Researcher: The target is deoxyribodipyrimidine photo-lyase from Vibrio: MKLVWLRRDLRAVDNAALNEALISGEPVCALFVATPQQWQQHDLAPIQADLIYRRLFALQEELSALNVPLLYREVATFADSVDAVQQVAVASGAKQVLANRDYELNEQKRDALAAERLQQHGIDWHSFDDKCVMAPGSV

The starting nanobody, numbered sequentially, is: EVQLVESGGGLVQTGGSLRLSCTASGSLSENFMMGWYRQVPGTQYELVAGIAGNSHTFYEDSVKGRFTISRDNAKNTLYLQMNSLKPEDTGMYYCAGWSYDLFTRSWGQGTQVTVSS

Predicted complex (target, then binder):
């Protein structure tokens, strides 16, 4: 069983971690962990939160077409999100957790903590460069 | 695993109001995403409103300001308050929810909403 941890990469198309997970034909689950309190602390606009949830409902349909369940968790902080990922990975019998890299400092620290804790449970952490092309400042 | 039962549909005049209810078999938790969908005859299902966690809500543009989604976890019930109803709101309304452990989309039999001109 492979677990794909989705963060900002809420899509079923051109998703490096998801594509890698699907190659072997093993069962794949996806997980999103919402941190609404942390979003407010980092000045995430309410409309950006709305877009995340709209995307999740659409993504659920897209992943269902791939036989990939979308699991949802809601926690308070980044540290709690690592605990949620660990708990889901252990409970599901996942041998690997796959994620697309985040390059922001706080997210890199969160991911390093996740990799360390998963390794303590014999669960491999794999991260991928997601080549989603975005033109910064382009409109 | 989660069974959903919709109610509260009916016939109403343009400008009227209805309140839809969706009762779940089992405890609703903050890990549960729920929504209301509708199908107008001859069309695809569309997401009308959704709720995630305890209070984050979102709406399809055509119903913003007229519809309000809410949930009461003590009663295991999701609501859709529909105000200022229009004939184009006519359709079969379905409640959907996703379980914590598995992707299981449960639908009830739906509840008919008919808005006369």
């Amino acid at each position: 069983m492979k677990l794909v941890w989705l963060r900002r990469d809420l899509r079923a198309v051109d998703n490096a971690a998801l594509n890698e997970a699907l190659i072997s034909g093993e069962p794949v689950c996806a997980l999103f962990v919402a941190t609404p309190q942390q979003w407010q602390q980092h000045d995430l606009a309410p409309i950006q939160a709305d877009l995340i949830y709209r995307r999740l409902f659409a993504l659920q349909e897209e992943l269902s077409a791939l036989n990939v369940p979308l699991l949802y968790r809601e926690v308070a902080t980044f540290a709690d999100s690592v605990d949620a990922v660990q708990q889901v990975a252990v409970a599901s019998g996942a041998k690997q957790v796959l994620a697309n890299r985040d390059y922001e400092l706080n997210e890199q620290k969160r991911d390093a903590l996740a990799a360390e804790r998963l390794q303590q449970h014999g669960i491999d952490w794999h991260s991928f460069d997601d080549k989603c092309v975005m033109a910064p400042g382009s409109v | 695993e989660v069974q959903l039962v919709e109610s509260g549909g009916g016939l109403v005049q343009t400008g009227g109001s209805l309140r839809l209810s969706c009762t779940a078999s089992g405890s609703l938790s903050e890990n549960f995403m729920m929504g209301w969908y509708r199908q107008v005859p001859g069309t695809q299902y569309e997401l009308v409103a959704g709720i995630a966690g305890n209070s984050h809500t979102f709406y399809e543009d055509s119903v913003k300001g007229r519809f309000t989604i809410s949930r009461d976890n003590a009663k295991n019930t999701l609501y859709l308050q529909m105000n200022s109803l229009k004939p184009e709101d006519t359709g079969m309304y379905y409640c959907a929810g996703w379980s914590y452990d598995l992707f299981t989309r449960s639908w009830g039999q739906g509840t008919q909403v008919t808005v006369s001109s």

Modeller: Every structure and outcome here is a model's prediction, not a laboratory measurement.

Researcher: Trial 1 makes G53L, H56K, Y59Q and F103L. The binder's Gly53 grazes target Tyr72 and Glu74, His56 meets Ala49 and Tyr53, Tyr59's backbone hydrogen-bonds to Arg54, and Phe103 meets Gln60, Ser64 and Pro69. Do they help or hurt?

Modeller: They are predicted to hurt. No reliable pose emerges, so the cause is unclear.

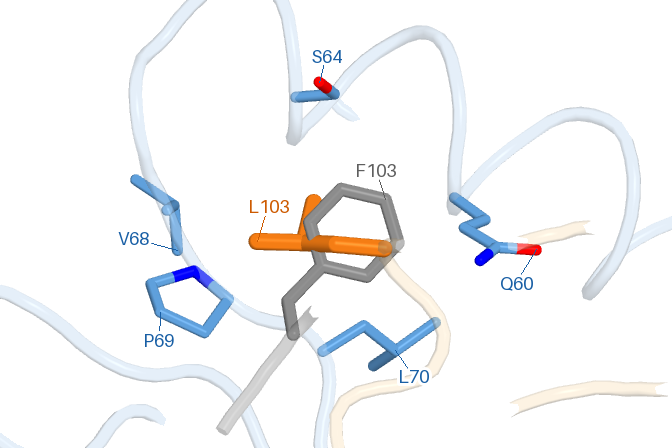
F103L near target Gln60, Ser64 and Pro69, with old side chains gray, new ones orange and the target blue. Dashes in these pictures mark polar contacts in a single prediction; some don't hold up in repeat predictions, and the text doesn't count them.

Researcher: Trial 2 is Y100D. Tyr100 lies against target Arg73 and hydrogen-bonds to it through backbone. Gain, loss or neutral?

Modeller: A predicted gain, making this the working design. Asp100 forms a salt bridge with Arg73, so charge pairing probably helps.

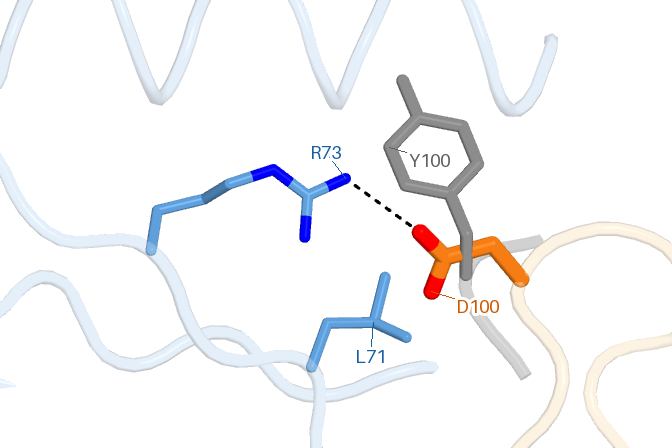
Y100D beside target Leu71 and Arg73.

Researcher: Trial 3 combines D100Y, L102A and F103R. Asp100 holds that bridge, Leu102 has no steady partner, and Phe103 touches target residues including Cys29, Pro69 and Leu71. Is the binder stickier?

Modeller: No, it is predicted to be less sticky. Tyr100 meets Leu71, Ala102 brushes Pro69, and Arg103 keeps only Pro69. Losing the bridge and hydrophobic coverage may both matter.

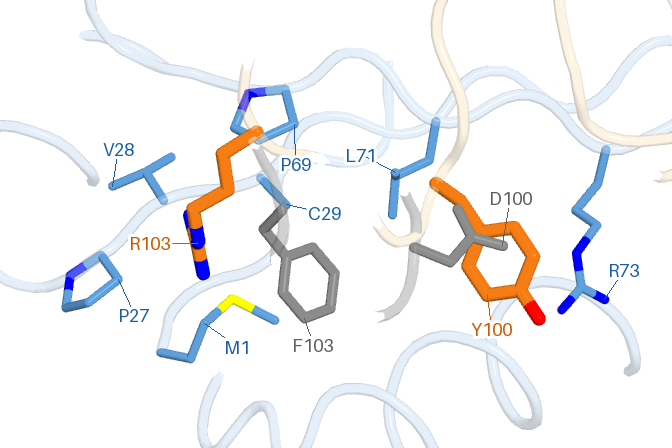
F103R and D100Y near target Pro69, Leu71 and Arg73.

Researcher: Trial 4 makes W98I, D101V, L102A and T104R. Trp98 contacts target Gln60, Ser64, Val68 and Pro69; the others lack steady contacts. Better or worse?

Modeller: Better, by prediction, and all are kept. The pose shifts, setting Ile98 against target Leu56, Phe57, Gln60, Leu70 and Tyr72. Val101 skims Leu71, Ala102 meets Pro69, and Arg104 stays free. A compact hydrophobe may suit this largely nonpolar patch, though no change is isolated.

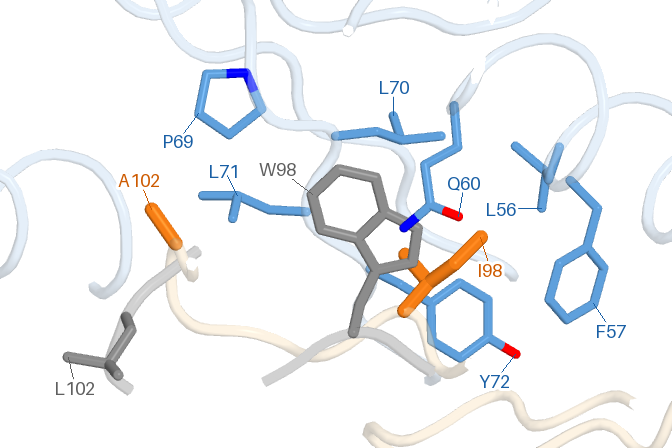
W98I and L102A near target Leu56, Phe57, Pro69 and Tyr72.

Researcher: Trial 5 makes G35L, F58K, S99V and D100Y. Gly35 grazes target Phe57, and Phe58 covers Asp50, Tyr53, Arg54 and Phe57. Ser99 and Asp100 pair backbones with Tyr72, and Asp100 bridges to Arg73. Is binding unaffected?

Modeller: No, predicted binding drops sharply. In a shifted pose, Leu35 meets Phe57 and Gln60, Lys58 keeps only Phe57, Val99 disengages and Tyr100 moves to Ala91. Lost aromatic coverage and backbone pairing are plausible causes.

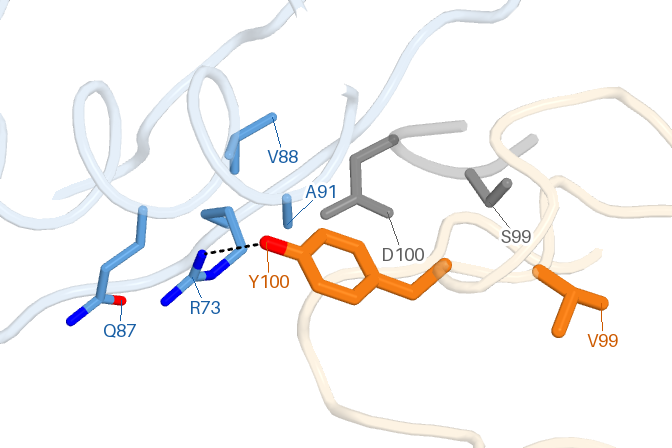
D100Y and S99V near target Arg73 and Ala91.

Researcher: Trial 6 makes M33L, G53N, D100Y and F103L. Met33 touches target Tyr53, Leu56, Phe57 and Tyr72, Gly53 brushes Tyr72 and Glu74, Asp100 holds Tyr72 and Arg73, and Phe103 now lacks a steady partner. Help or hurt?

Modeller: They help in the prediction, giving a new working design. Leu33 rests on Tyr53 and Phe57, Asn53 is unengaged, and Tyr100 lies against Tyr72, keeping the backbone pairing. Leu103 meets Asn67, Val68 and Pro69, its backbone bonding to Gln60 and Ser64. These contacts may outweigh the lost salt bridge. D100Y and F103L both appeared in losing trials, so context seems to matter.

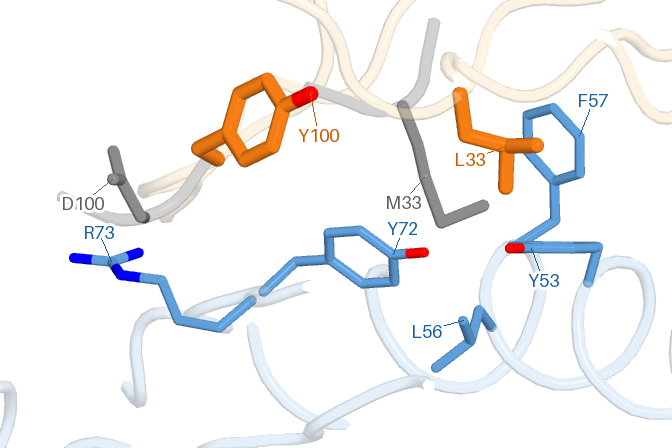
M33L and D100Y near target Tyr53, Phe57, Tyr72 and Arg73.

Researcher: Trial 7 makes L33I, G35L and T57P. Leu33 touches target Tyr53 and Phe57, Gly35 skims Phe57, and Thr57 skims Asp50. How would you label it?

Modeller: A large predicted loss, without a dependable pose. Crowding near Phe57 or backbone strain from proline could be responsible.

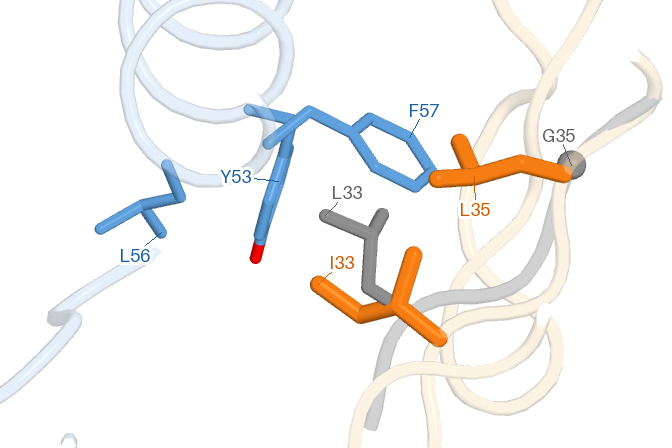
L33I and G35L near target Tyr53, Leu56 and Phe57.

Researcher: Trial 8 makes N31F, S55G and R105I. Asn31 and Ser55 have no steady partners. Arg105 lies against target Phe57 and Glu61 and hydrogen-bonds to Gln60 and Phe57's backbone. Is this stickier?

Modeller: Yes, that is the prediction, and the changes carry forward. Ile105 rests against Gln60 and Glu61, and the binder's Ala102 gains a backbone bond to Gln60. Phe31 and Gly55 remain unengaged. The CDR3 loop may sit better, but credit cannot be assigned.

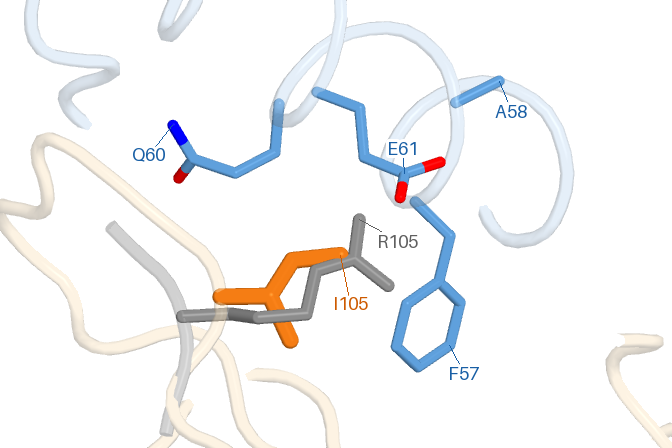
R105I beside target Phe57, Gln60 and Glu61.

Researcher: Trial 9 is A102N. Ala102's backbone hydrogen-bonds to target Gln60 and Leu70. Better or worse?

Modeller: Predicted binding is worse. Both bonds persist, but the binder's Leu103 loses target Val68. The larger, polar side chain may disturb its neighbour.

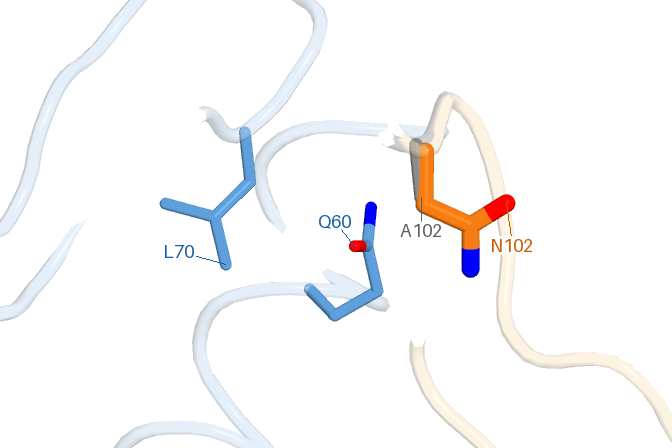
A102N beside target Gln60 and Leu70.

Researcher: Trial 10 is T57L, where Thr57 only brushes target Asp50. Does binding stay the same?

Modeller: Essentially yes, as modelled, so the working design stands. Leu57 also just brushes Asp50, suggesting a peripheral position.

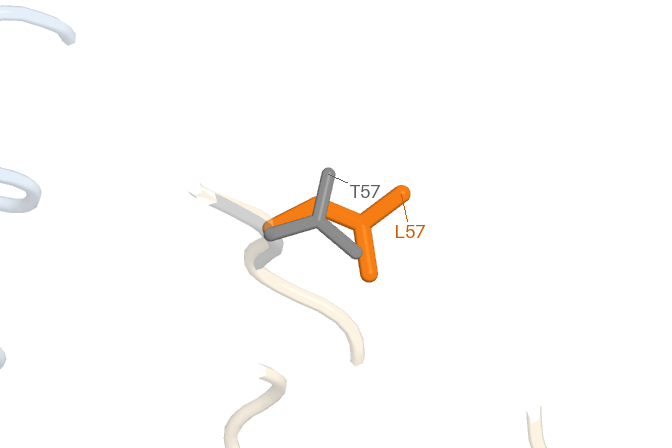
T57L, with no target residue close enough to draw.

Researcher: Trial 11 makes L33E, I98V, Y100L and R104K. Leu33 touches target Tyr53 and Phe57, Ile98 touches Phe57 and Gln60, Tyr100 holds Tyr72, and Arg104 grazes Gln60 and Ser64. Do they help or hurt?

Modeller: They are predicted to hurt badly, leaving no trustworthy pose. Placing a carboxylate against aromatic rings is one possible cost.

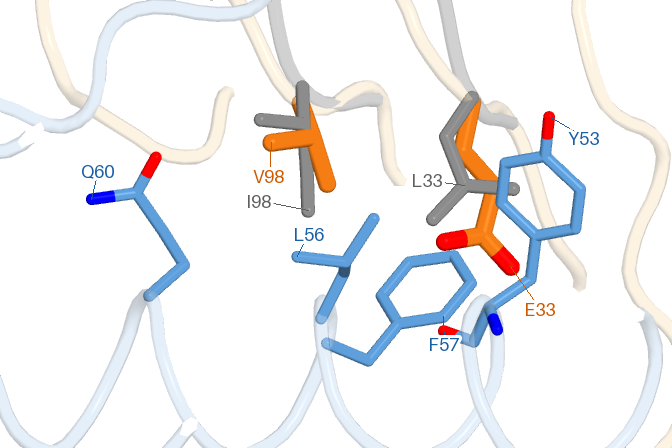
L33E and I98V near target Tyr53, Phe57 and Gln60.

Researcher: Trial 12 is L33P alone, replacing the leucine against target Tyr53 and Phe57. Gain, loss or neutral?

Modeller: A large predicted loss, with the pose unresolved. Proline has less reach and no backbone NH, so it may spoil both packing and local structure.

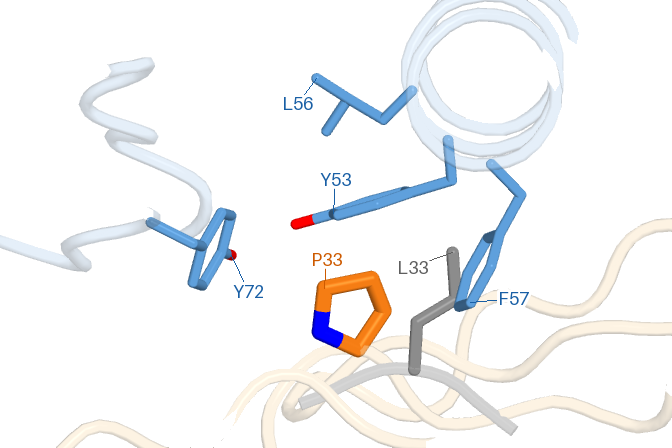
L33P near target Tyr53, Leu56, Phe57 and Tyr72.

Researcher: Trial 13 makes F32D, N54A, A96D and L103M. Phe32 contacts target Leu56 and Tyr72, Asn54 hydrogen-bonds to Tyr53, Ala96 skims Phe57, and Leu103 holds Gln60, Ser64 and Asn67 through Pro69. Any stickier?

Modeller: No, far less sticky by prediction, and the placement is uncertain. Aspartates beside a hydrophobic surface may be costly to bury.

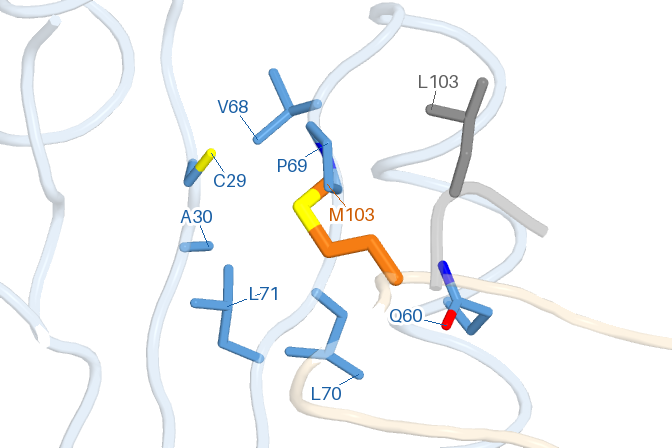
L103M near target Gln60, Val68 and Pro69.

Researcher: Trial 14 makes L33I, Y100F, A102L and R104K. Leu33 meets target Tyr53 and Phe57, Tyr100 holds Tyr72, Ala102 bonds to Gln60 and Leu70, and Arg104 brushes Gln60 and Ser64. Better or worse?

Modeller: Much worse in the model, with no credible pose. Isoleucine's branching at 33 or extra bulk at 102 might fit poorly.

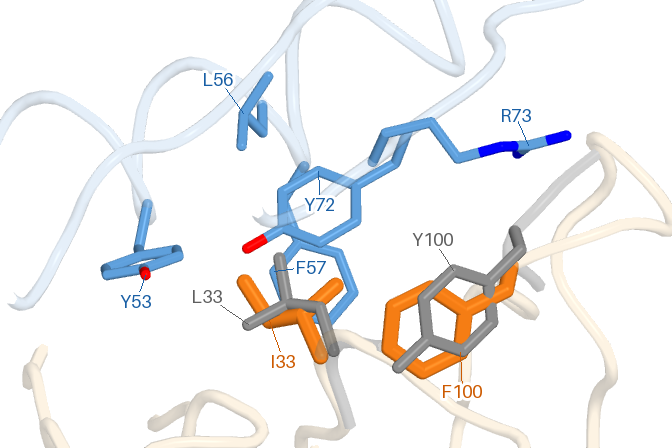
L33I and Y100F near target Tyr53, Phe57 and Tyr72.

Researcher: Trial 15 makes G35F, F58Y, I98L and I105N. Gly35 grazes target Phe57, Phe58 covers Asp50, Tyr53, Arg54 and Phe57, Ile98 meets Phe57 and Gln60, and Ile105 meets Gln60 and Glu61. Is binding unaffected?

Modeller: No, predicted binding falls steeply, and no pose is convincing. Bulk at 35 again accompanies a loss, though it is never tested alone.

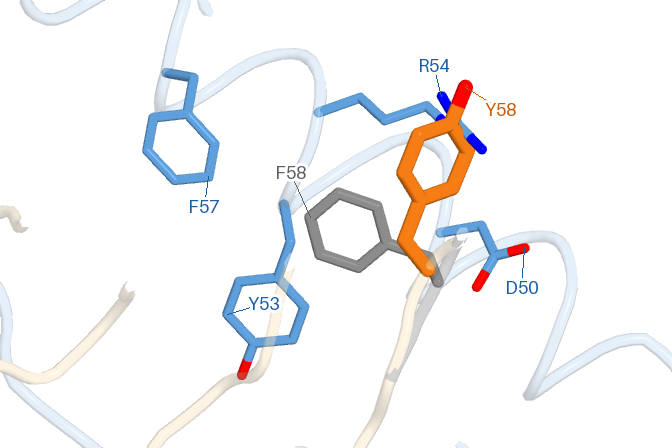
F58Y near target Asp50, Tyr53, Arg54 and Phe57.

Researcher: Which design is best overall?

Modeller: The one from trial 8, predicted to be far better than the start, with a confident interface: EVQLVESGGGLVQTGGSLRLSCTASGSLSEFFLMGWYRQVPGTQYELVAGIANNGHTFYEDSVKGRFTISRDNAKNTLYLQMNSLKPEDTGMYYCAGISYVALRISWGQGTQVTVSS

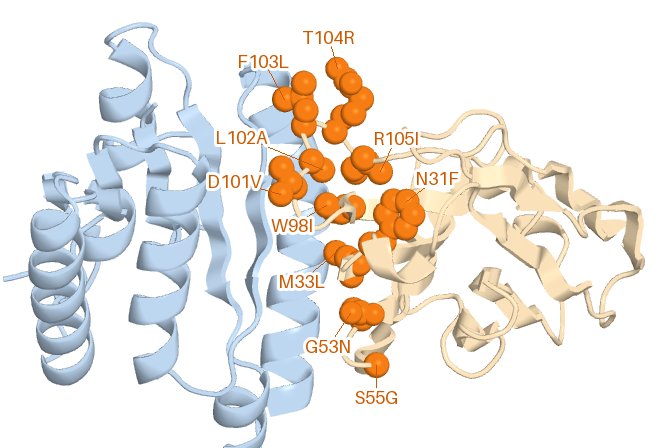
The final complex, with the target pale blue, the binder pale orange and changed side chains as orange spheres.

Researcher: What does this target want from a binder?

Modeller: The predictions favor hydrophobic coverage of the target's helix around Tyr53 and Phe57, supplied by the binder's Leu33, Tyr37, Leu47, Phe58 and Ile98. Binder Asn54 and His56 add hydrogen bonds to Tyr53 and Asp50, and Phe32 covers Leu56 and Tyr72.

They also favor CDR3 pairing its backbone with target Leu70 and Tyr72, through a small Ala102 and either tyrosine or aspartate at 100, depending on context. Aliphatic Leu103 and Ile105 cover target Pro69 and Gln60, respectively.

They disfavor proline at binder position 33 and asparagine at 102. Less certainly, since those changes came in groups, they disfavor bulk at 35 and charges against the hydrophobic patch.